Target, a DUF3227 domain-containing protein from a Desulfurococcaceae archaeon: MISRSSRVDKDELISYVRSYSLRVMPGLLNILNKVFIARFGTDMVALFLNDSKKVYETLLSLYGNEDTVTLIMSYLLIKPMLIRLGRLDLVDKALTLAMKNPEGFREMLRSLNVDL

Starting minibinder, 73 residues: MSLADIFVEIHKELFQEIKERYGDNDFDPEEIMKIFKEENPQRLKEEYGLEYNEELMDKLVEQMQERLEEQEQ

This is the structural model for those sequences.
């Protein structure tokens, strides 16, 4: 049973994050999405909601610097997502979970009514 | 120095500058868009003699895929 008044559709959330980050950093997101499609069959934004730790590990392999990867994930993925969900207060928690505890990250999204 | 190394370095510099300007505060999307639209191509041209275009981006994607394959060893 899907709650119509409080649930956030997963595909709608992915589309929002894609559109937001393409507007803000189109060159960077386009490059990374092409790399992720070639390697995983899905772009970075979609993979992020399914397997956030895989996104983190892949970015770390590309950049070799955890601080840079944290900023990329924060600005391209976490902040746009939390803007859509109205919870920018959770940026640090969401970042930590997405990188280190992907099941905890998905639990947090479910608590925010995201239909995973 | 490979093309992938150049872009990784440029990205490190730009995100560090964004962090210095905004820290953990709300960011201004129009300011960040301006930084990426204006400064990234300018640094690529002035520091490395490279023109930002679709062919260069295709080569970048190929080199990033190669980097990921190397990390599997």
């Amino acid at each position: 049973m899907i709650s119509r008044s409080s649930r956030v559709d997963k595909d709608e959330l992915i589309s929002y994050v894609r559109s937001y980050s393409l507007r803000v950093m189109p060159g960077l997101l386009n490059i990374l999405n092409k790399v992720f499609i070639a390697r995983f069959g899905t772009d970075m934004v979609a993979l992020f909601l399914n397997d956030s730790k895989k996104v983190y590990e892949t970015l770390l392999s590309l950049y070799g610097n955890e601080d840079t990867v944290t900023l990329i994930m924060s600005y391209l993925l976490i902040k746009p997502m939390l803007i859509r969900l109205g919870r920018l207060d959770l940026v640090d928690k969401a970042l930590t979970l997405a990188m280190k505890n992907p099941e905890g990250f998905r639990e947090m999204l479910r608590s925010l009514n995201v239909d995973l | 120095m490979s093309l992938a190394d150049i872009f990784v370095e440029i990205h490190k510099e730009l995100f560090q500058e964004i962090k210095e300007r905004y820290g953990d505060n709300d960011f201004d999307p129009e300011e960040i868009m301006k930084i990426f639209k204006e400064e990234n191509p300018q640094r690529l041209k002035e520091e490395y003699g490279l023109e930002y275009n679709e062919e260069l981006m295709d080569k970048l994607v190929e080199q990033m895929q190669e980097r990921l394959e190397e990390q599997e060893q």

The target's site was mostly helical, with a hydrophobic surface that included Val24, Met25, Leu28, Ile31, Val35, Leu62, Leu71 and Tyr75, and charges at Arg23, Lys34 and Arg39. All structures and binding effects were computed, not measured, and may be mistaken. Each candidate was made from and compared with the working design, the best binder so far.

The first candidate was P29L/F36M. Binder Pro29 had grazed target Tyr20, Arg23 and Val24, and binder Phe36 had rested on target Met25 and Leu28. The candidate showed a predicted loss of affinity and was dropped. Leucine reached target Tyr20, but methionine missed Leu28, and binder Glu30 lost its salt bridge to target Arg23. Either edit could have been responsible.

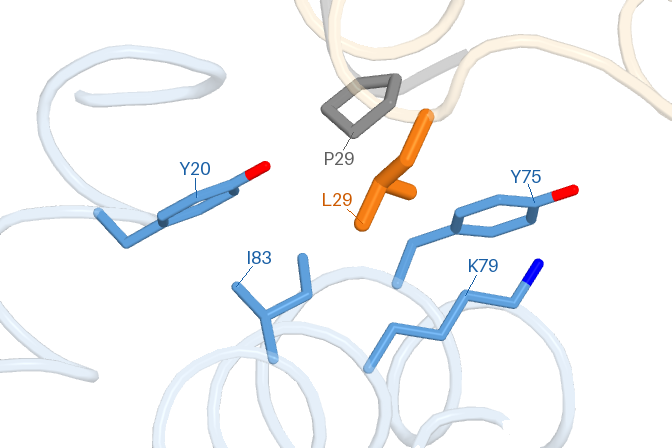
P29L, with the old binder overlaid on the new pose, the old side chain gray, the new one orange, and target Tyr20 and Tyr75 blue. These views use one predicted model apiece and draw its polar contacts as dashes; the text follows the consensus of the predictions, so the two can differ.

E30L/V61I/R67Y changed the glutamate paired with target Arg23, a valine against target Ile31, Lys34 and Val35, and an arginine hydrogen-bonded to target Leu62's backbone. The predicted outcome was a large loss, so the starting binder stayed. No reliable pose emerged to explain why.

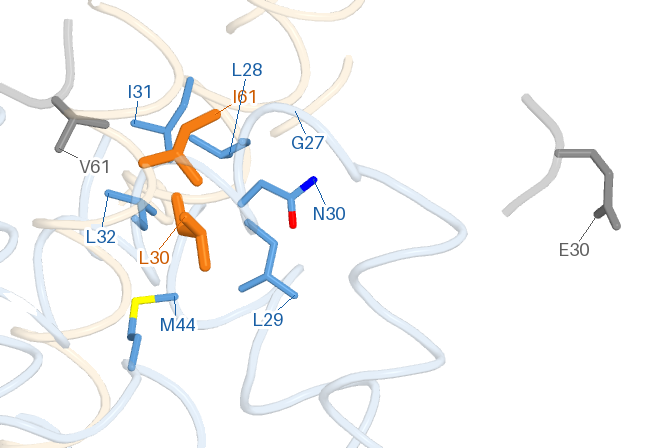
V61I and E30L overlaid on the earlier pose, near target Leu28 and Ile31.

M33E/M57Q/Q65I replaced residues lying on target Val24, Ile31 and Ala38, respectively. Carrying these edits, the binder was predicted to bind better and became the working design. All three contacts survived, while glutamate took over the bridge to target Arg23 and isoleucine added target Val35. Binder Tyr52 also bonded to target Gly27's backbone. Charge pairing and extra hydrophobic coverage may both have contributed.

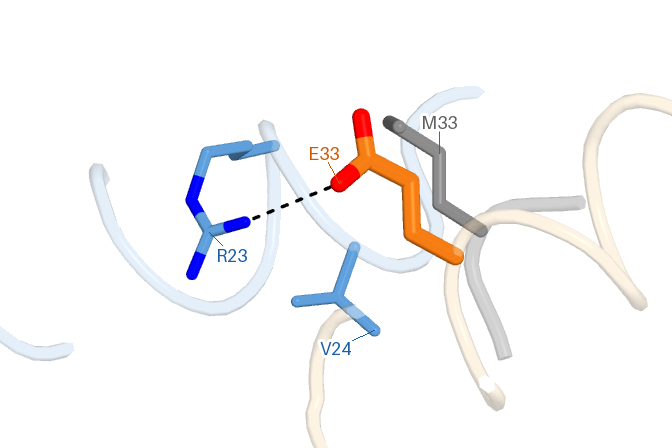
M33E beside target Arg23 and Val24.

In K12D/F15V/E33W, the old lysine had touched target Asn65 and Thr68, the phenylalanine target Met25, Leu28, Leu71, Ile72 and Tyr75, and the glutamate target Arg23 and Val24. The set was modelled as detrimental and discarded. Valine reached only target Thr68 and Leu71, and tryptophan traded the salt bridge for a backbone hydrogen bond. An underfilled hydrophobic patch was one plausible cause.

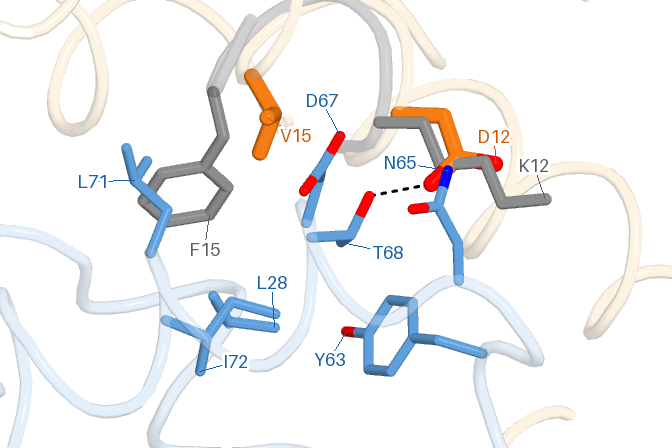
F15V and K12D near target Thr68, Leu71 and Ile72.

E33H/L60E/L68Y altered the same glutamate and two leucines, one on target Ile31 and one on target Thr58 and Leu62. Predicted binding was sharply reduced, and the edits were dropped. Tyrosine gained contacts, but histidine made no salt bridge, and the new glutamate sat against target Ile31. Stripping water from a charge on that nonpolar surface was probably costly.

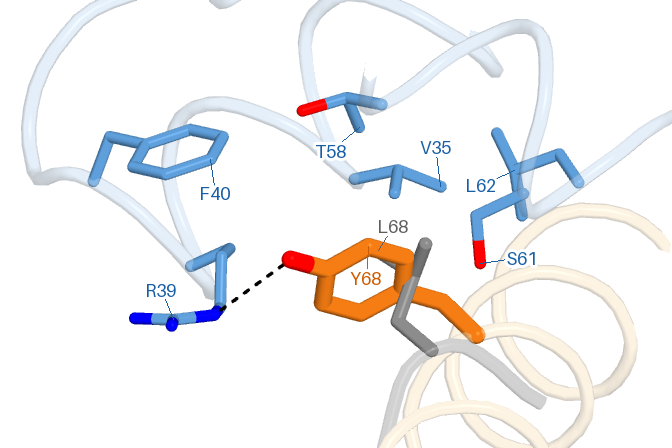
L68Y among target Arg39, Thr58, Ser61 and Leu62.

F27Y/F36E replaced a loop phenylalanine on target Tyr20, Tyr75 and Lys79, and the ring covering target Met25 and Leu28. The pair hindered modelled binding and was not kept. Tyrosine bonded to the target backbone at Tyr75, and glutamate at Gly27 and Leu28. These bonds apparently did not repay the altered packing or the cost of partly burying a charge.

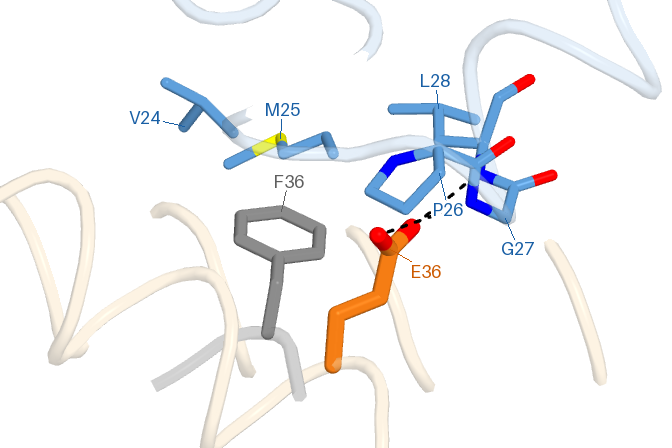
F36E beside target Met25, Pro26, Gly27 and Leu28.

E20K/E39K/Q57M changed two glutamates without lasting target contacts and the glutamine on target Ile31. Computed affinity was essentially unchanged, so the working design stood. Neither lysine engaged the target, and methionine kept the same partner. Elsewhere, a new salt bridge from binder Asp58 to target Lys34 may have offset lost packing.

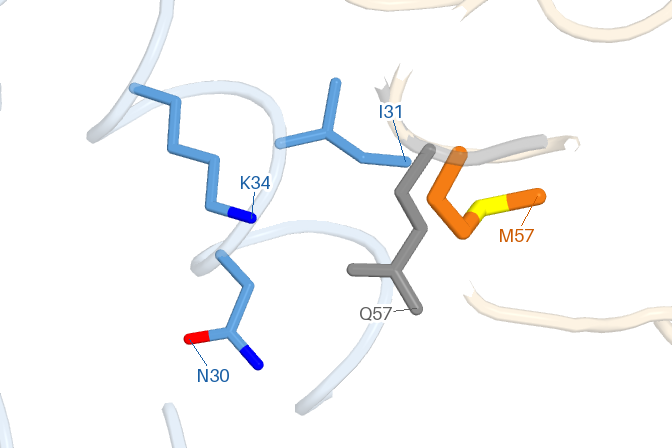
Q57M near target Asn30, Ile31 and Lys34.

K12L/E33D/M64Q replaced the lysine by target Asn65 and Thr68, the glutamate bridging target Arg23, and a methionine on target Val35 and Leu62. The outcome was a large predicted loss, and the set was discarded. The shorter aspartate scarcely reached target Arg23, while glutamine put a polar amide against the methionine's hydrophobic partners. Both plausibly hurt.

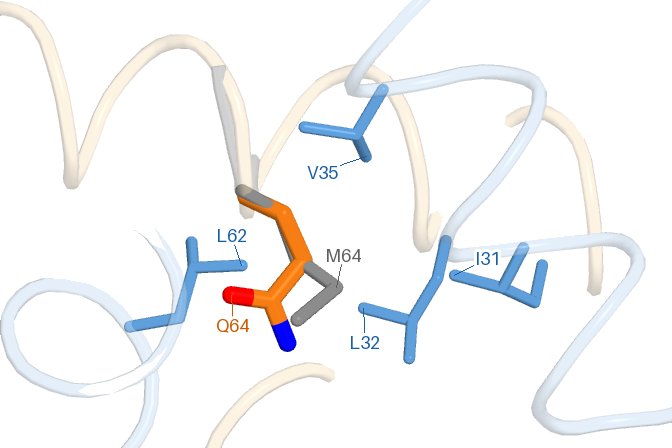
M64Q among target Ile31, Val35 and Leu62.

Q16E/F36T/D58Q changed the ring on target Met25 and Leu28 and two residues that only brushed target Leu71 and Lys34. The candidate was predicted to bind like the working design, which stayed. Threonine kept target Met25 and bonded to target Val24's backbone, perhaps compensating for the missing ring.

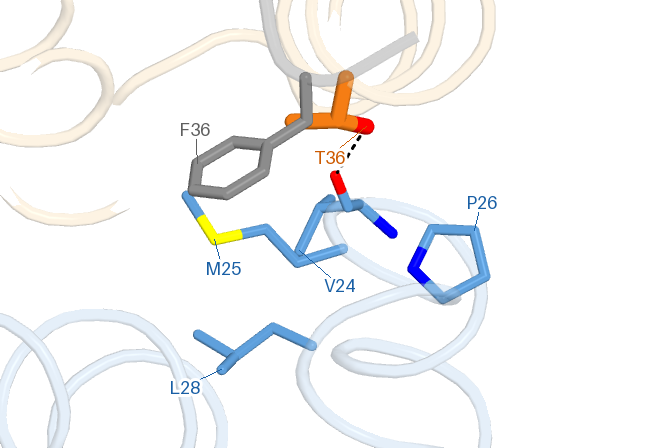
F36T beside target Val24, Met25 and Leu28.

K12S/F27V shortened the lysine by target Asn65 and Thr68 and the loop residue on target Tyr20, Tyr75 and Lys79. It was modelled as neutral and not adopted. Serine hydrogen-bonded to target Thr68 and valine retained only target Tyr75, suggesting that the loop's other contacts were dispensable or compensated for.

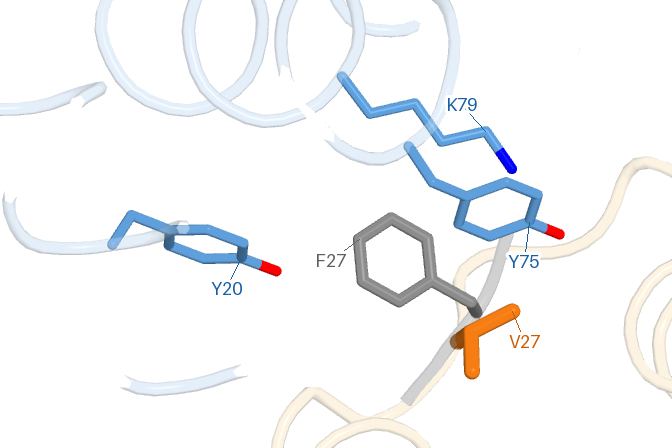
F27V near target Tyr20, Tyr75 and Lys79.

H11Y/D58E/Q71L altered a histidine on target Leu28 and Tyr63, an aspartate grazing target Lys34, and a glutamine on target Ser61. Predicted binding was reduced, and the edits were dropped. Leucine kept target Ser61, but tyrosine lost target Tyr63, and binder Phe36 left target Leu28. The larger ring may have fitted less well.

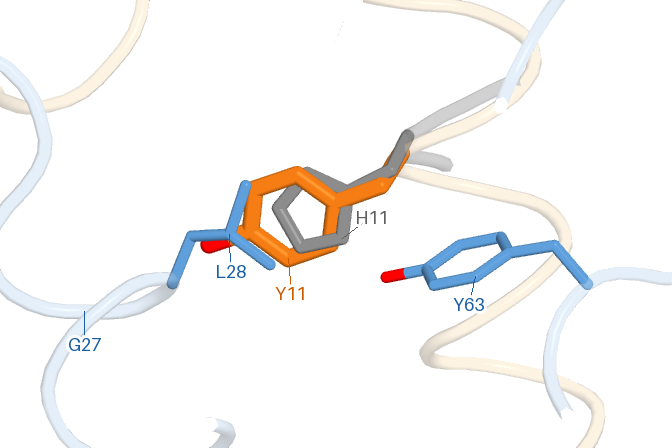
H11Y near target Gly27, Leu28 and Tyr63.

I18F/K37R/Q57M changed an isoleucine on target Tyr75, a lysine skimming target Arg23 and Pro26, and the glutamine on target Ile31. The set hindered computed binding and was discarded. Phenylalanine added target Met25, arginine found no stable partner, and binder Tyr52 lost its bond to target Gly27. Since Q57M had appeared in a neutral candidate, suspicion fell on the other edits.

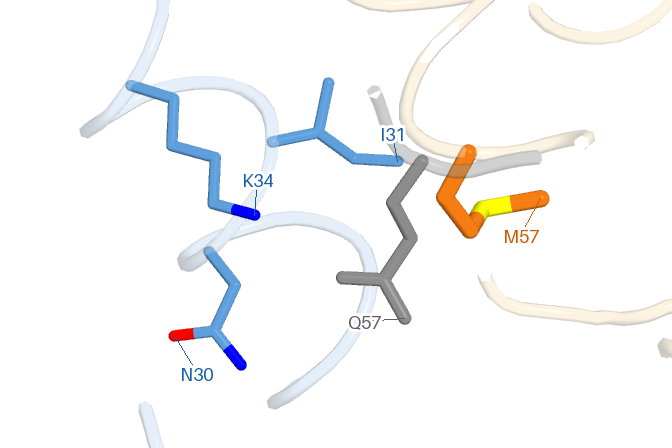
Q57M beside target Ile31 and Lys34.

P29E/I32M/M64F replaced a proline on target Tyr20, an isoleucine on target Val24, Met25 and Tyr75, and the methionine on target Val35 and Leu62. This candidate showed a predicted gain in affinity and became the working design. The old partners remained, while glutamate hydrogen-bonded to target Tyr20 and paired with Arg23, and phenylalanine added target Ile31. Matching a basic spot and filling a hydrophobic one were both plausible benefits, though neither was isolated.

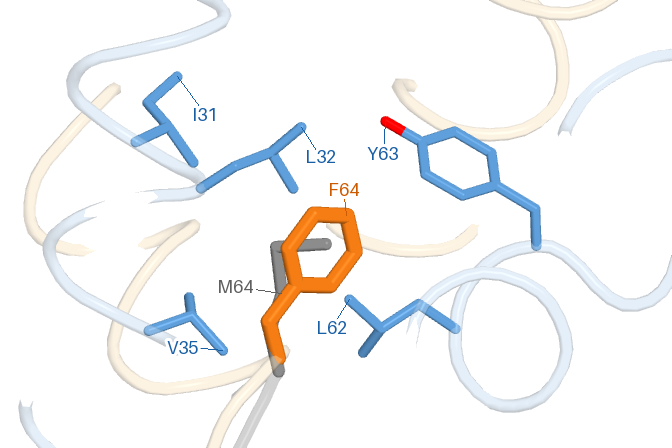
M64F among target Ile31, Val35, Leu62 and Tyr63.

V8K/K19D changed residues lying on target Tyr63 and Leu71, respectively. The predicted outcome was a wash, and the pair was not kept. Both contacts persisted, and aspartate added a hydrogen bond to target Tyr75. These positions may have been exposed enough to tolerate changes in charge.

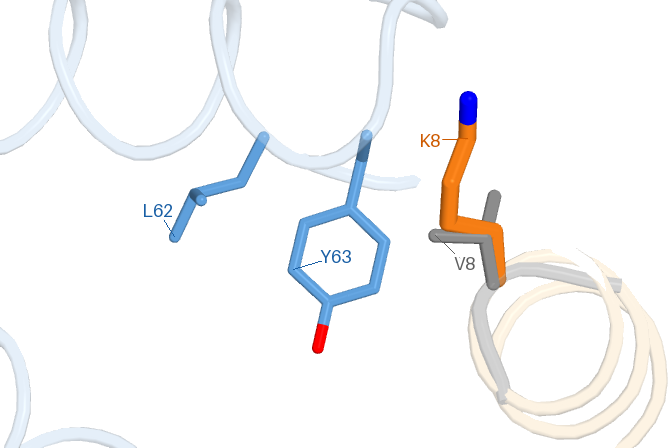
V8K beside target Leu62 and Tyr63.

M32K/R67L/L68D replaced the methionine on target Val24, Met25 and Tyr75, the arginine bonded to target Leu62, and the leucine on target Thr58 and Leu62. The candidate was predicted to bind far worse and was dropped. Its pose was too uncertain to interpret, though charges at two hydrophobic contacts were a likely liability.

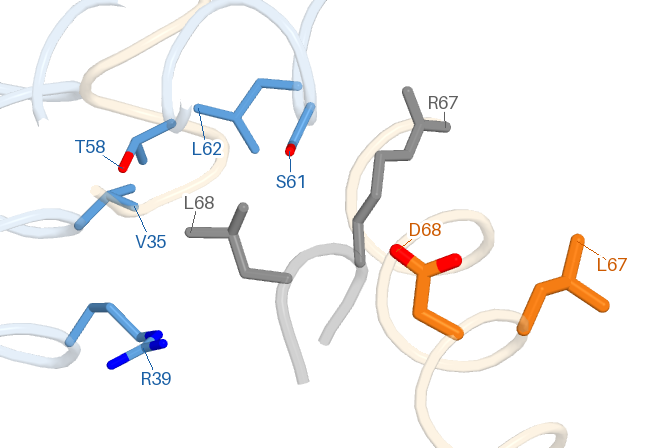
L68D and R67L overlaid on the earlier pose, near target Arg39, Thr58 and Leu62.

F15G/L68G removed the ring on target Leu28, Leu71, Ile72 and Tyr75 and that same leucine side chain. It was modelled as strongly detrimental and discarded. Both glycines barely met the target. They probably left cavities and may also have loosened their helices.

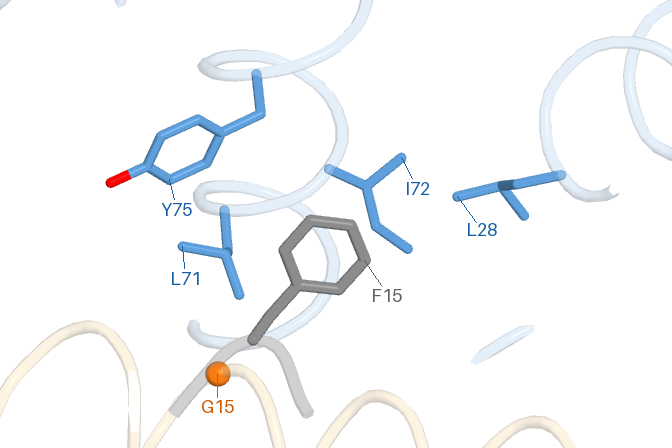
F15G facing target Leu28, Leu71, Ile72 and Tyr75.

K12R/E33Q changed residues that by then only brushed the target, the lysine at Asn65 and Thr68 and the glutamate at Arg23 and Val24. Predicted binding improved, and both edits entered the working design. Arginine merely grazed target Thr68, whereas binder Gln33 lay against target Val24 and bonded to the backbone of target Arg23 and Val24. With binder Glu29 already pairing with target Arg23, a neutral amide may have suited better than a second acid.

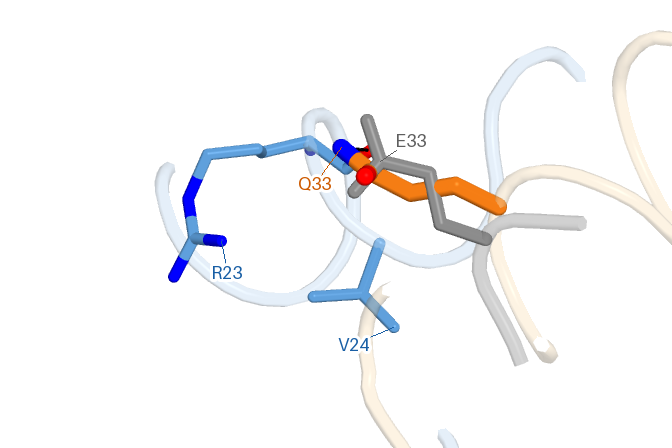
E33Q beside target Arg23 and Val24.

I18M/R67K replaced the isoleucine on target Tyr75 and the arginine on target Leu62. The pair hindered predicted binding and was dropped. Lysine preserved the arginine's packing and backbone bond, but methionine lost steady contact, and binder Gly23 lost its bond to target Tyr75. Loosening around that tyrosine seemed the likelier cause.

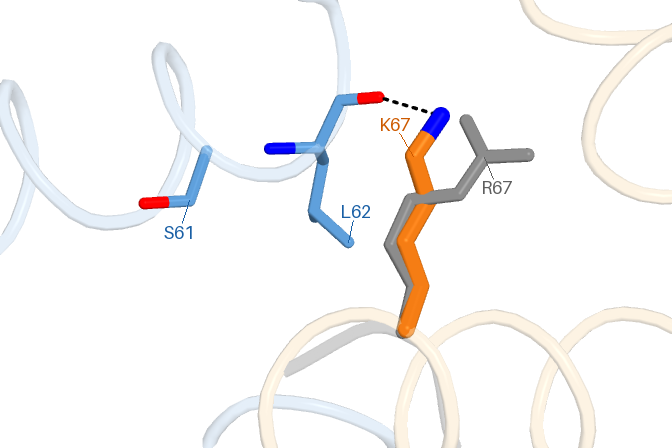
R67K beside target Ser61 and Leu62.

V8W/F36L changed the valine on target Tyr63 and the ring on target Met25, Pro26 and Leu28. The candidate showed a large loss of computed affinity and was discarded. Tryptophan added target Thr68, but binder His11 lost its packing and hydrogen bond with target Tyr63, and leucine kept only target Met25. The bulky indole may have displaced the histidine.

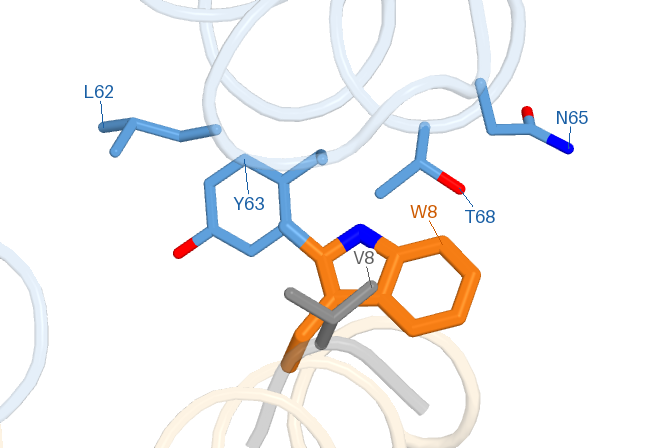
V8W near target Tyr63, Asn65 and Thr68.

The best design overall, predicted to bind far better than the start, carried K12R/P29E/I32M/M33Q/M57Q/M64F/Q65I: MSLADIFVEIHRELFQEIKERYGDNDFDEEEMQKIFKEENPQRLKEEYGLEYNEELQDKLVEQFIERLEEQEQ

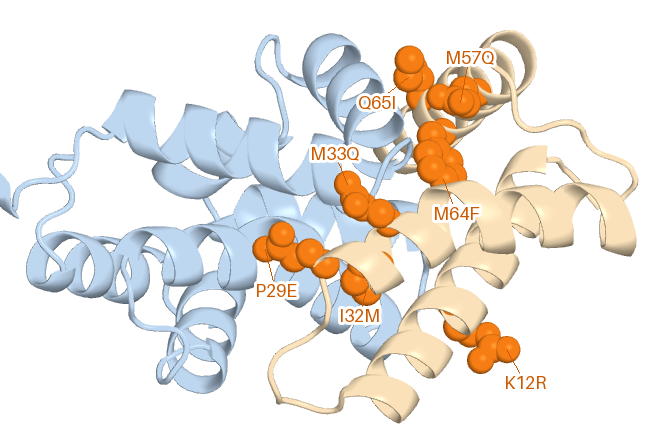
The final complex, with the target pale blue, the binder pale orange, and side chains differing from the start as orange spheres.

The predictions favored broad hydrophobic coverage, although grouped edits left each position's role an inference. Binder Phe15, Ile18 and Met32 covered the surface around target Tyr75, while binder Leu60, Val61, Phe64, Ile65 and Leu68 covered target Ile31, Val35 and Leu62. Binder Phe36 suited target Met25 and Leu28, though a hydrogen-bonding threonine was tolerated. The favored polar contacts were an acid at binder position 29 for target Tyr20 and Arg23, an amide at 33 for the nearby backbone, histidine at 11 for target Tyr63, and a hydrogen-bond donor at 67 for target Leu62.

The predictions disfavored candidates that shrank binder Phe15, replaced binder Ile18 or Leu68, put tryptophan at binder position 8, or brought charged or polar groups to binder positions 32, 60 or 64.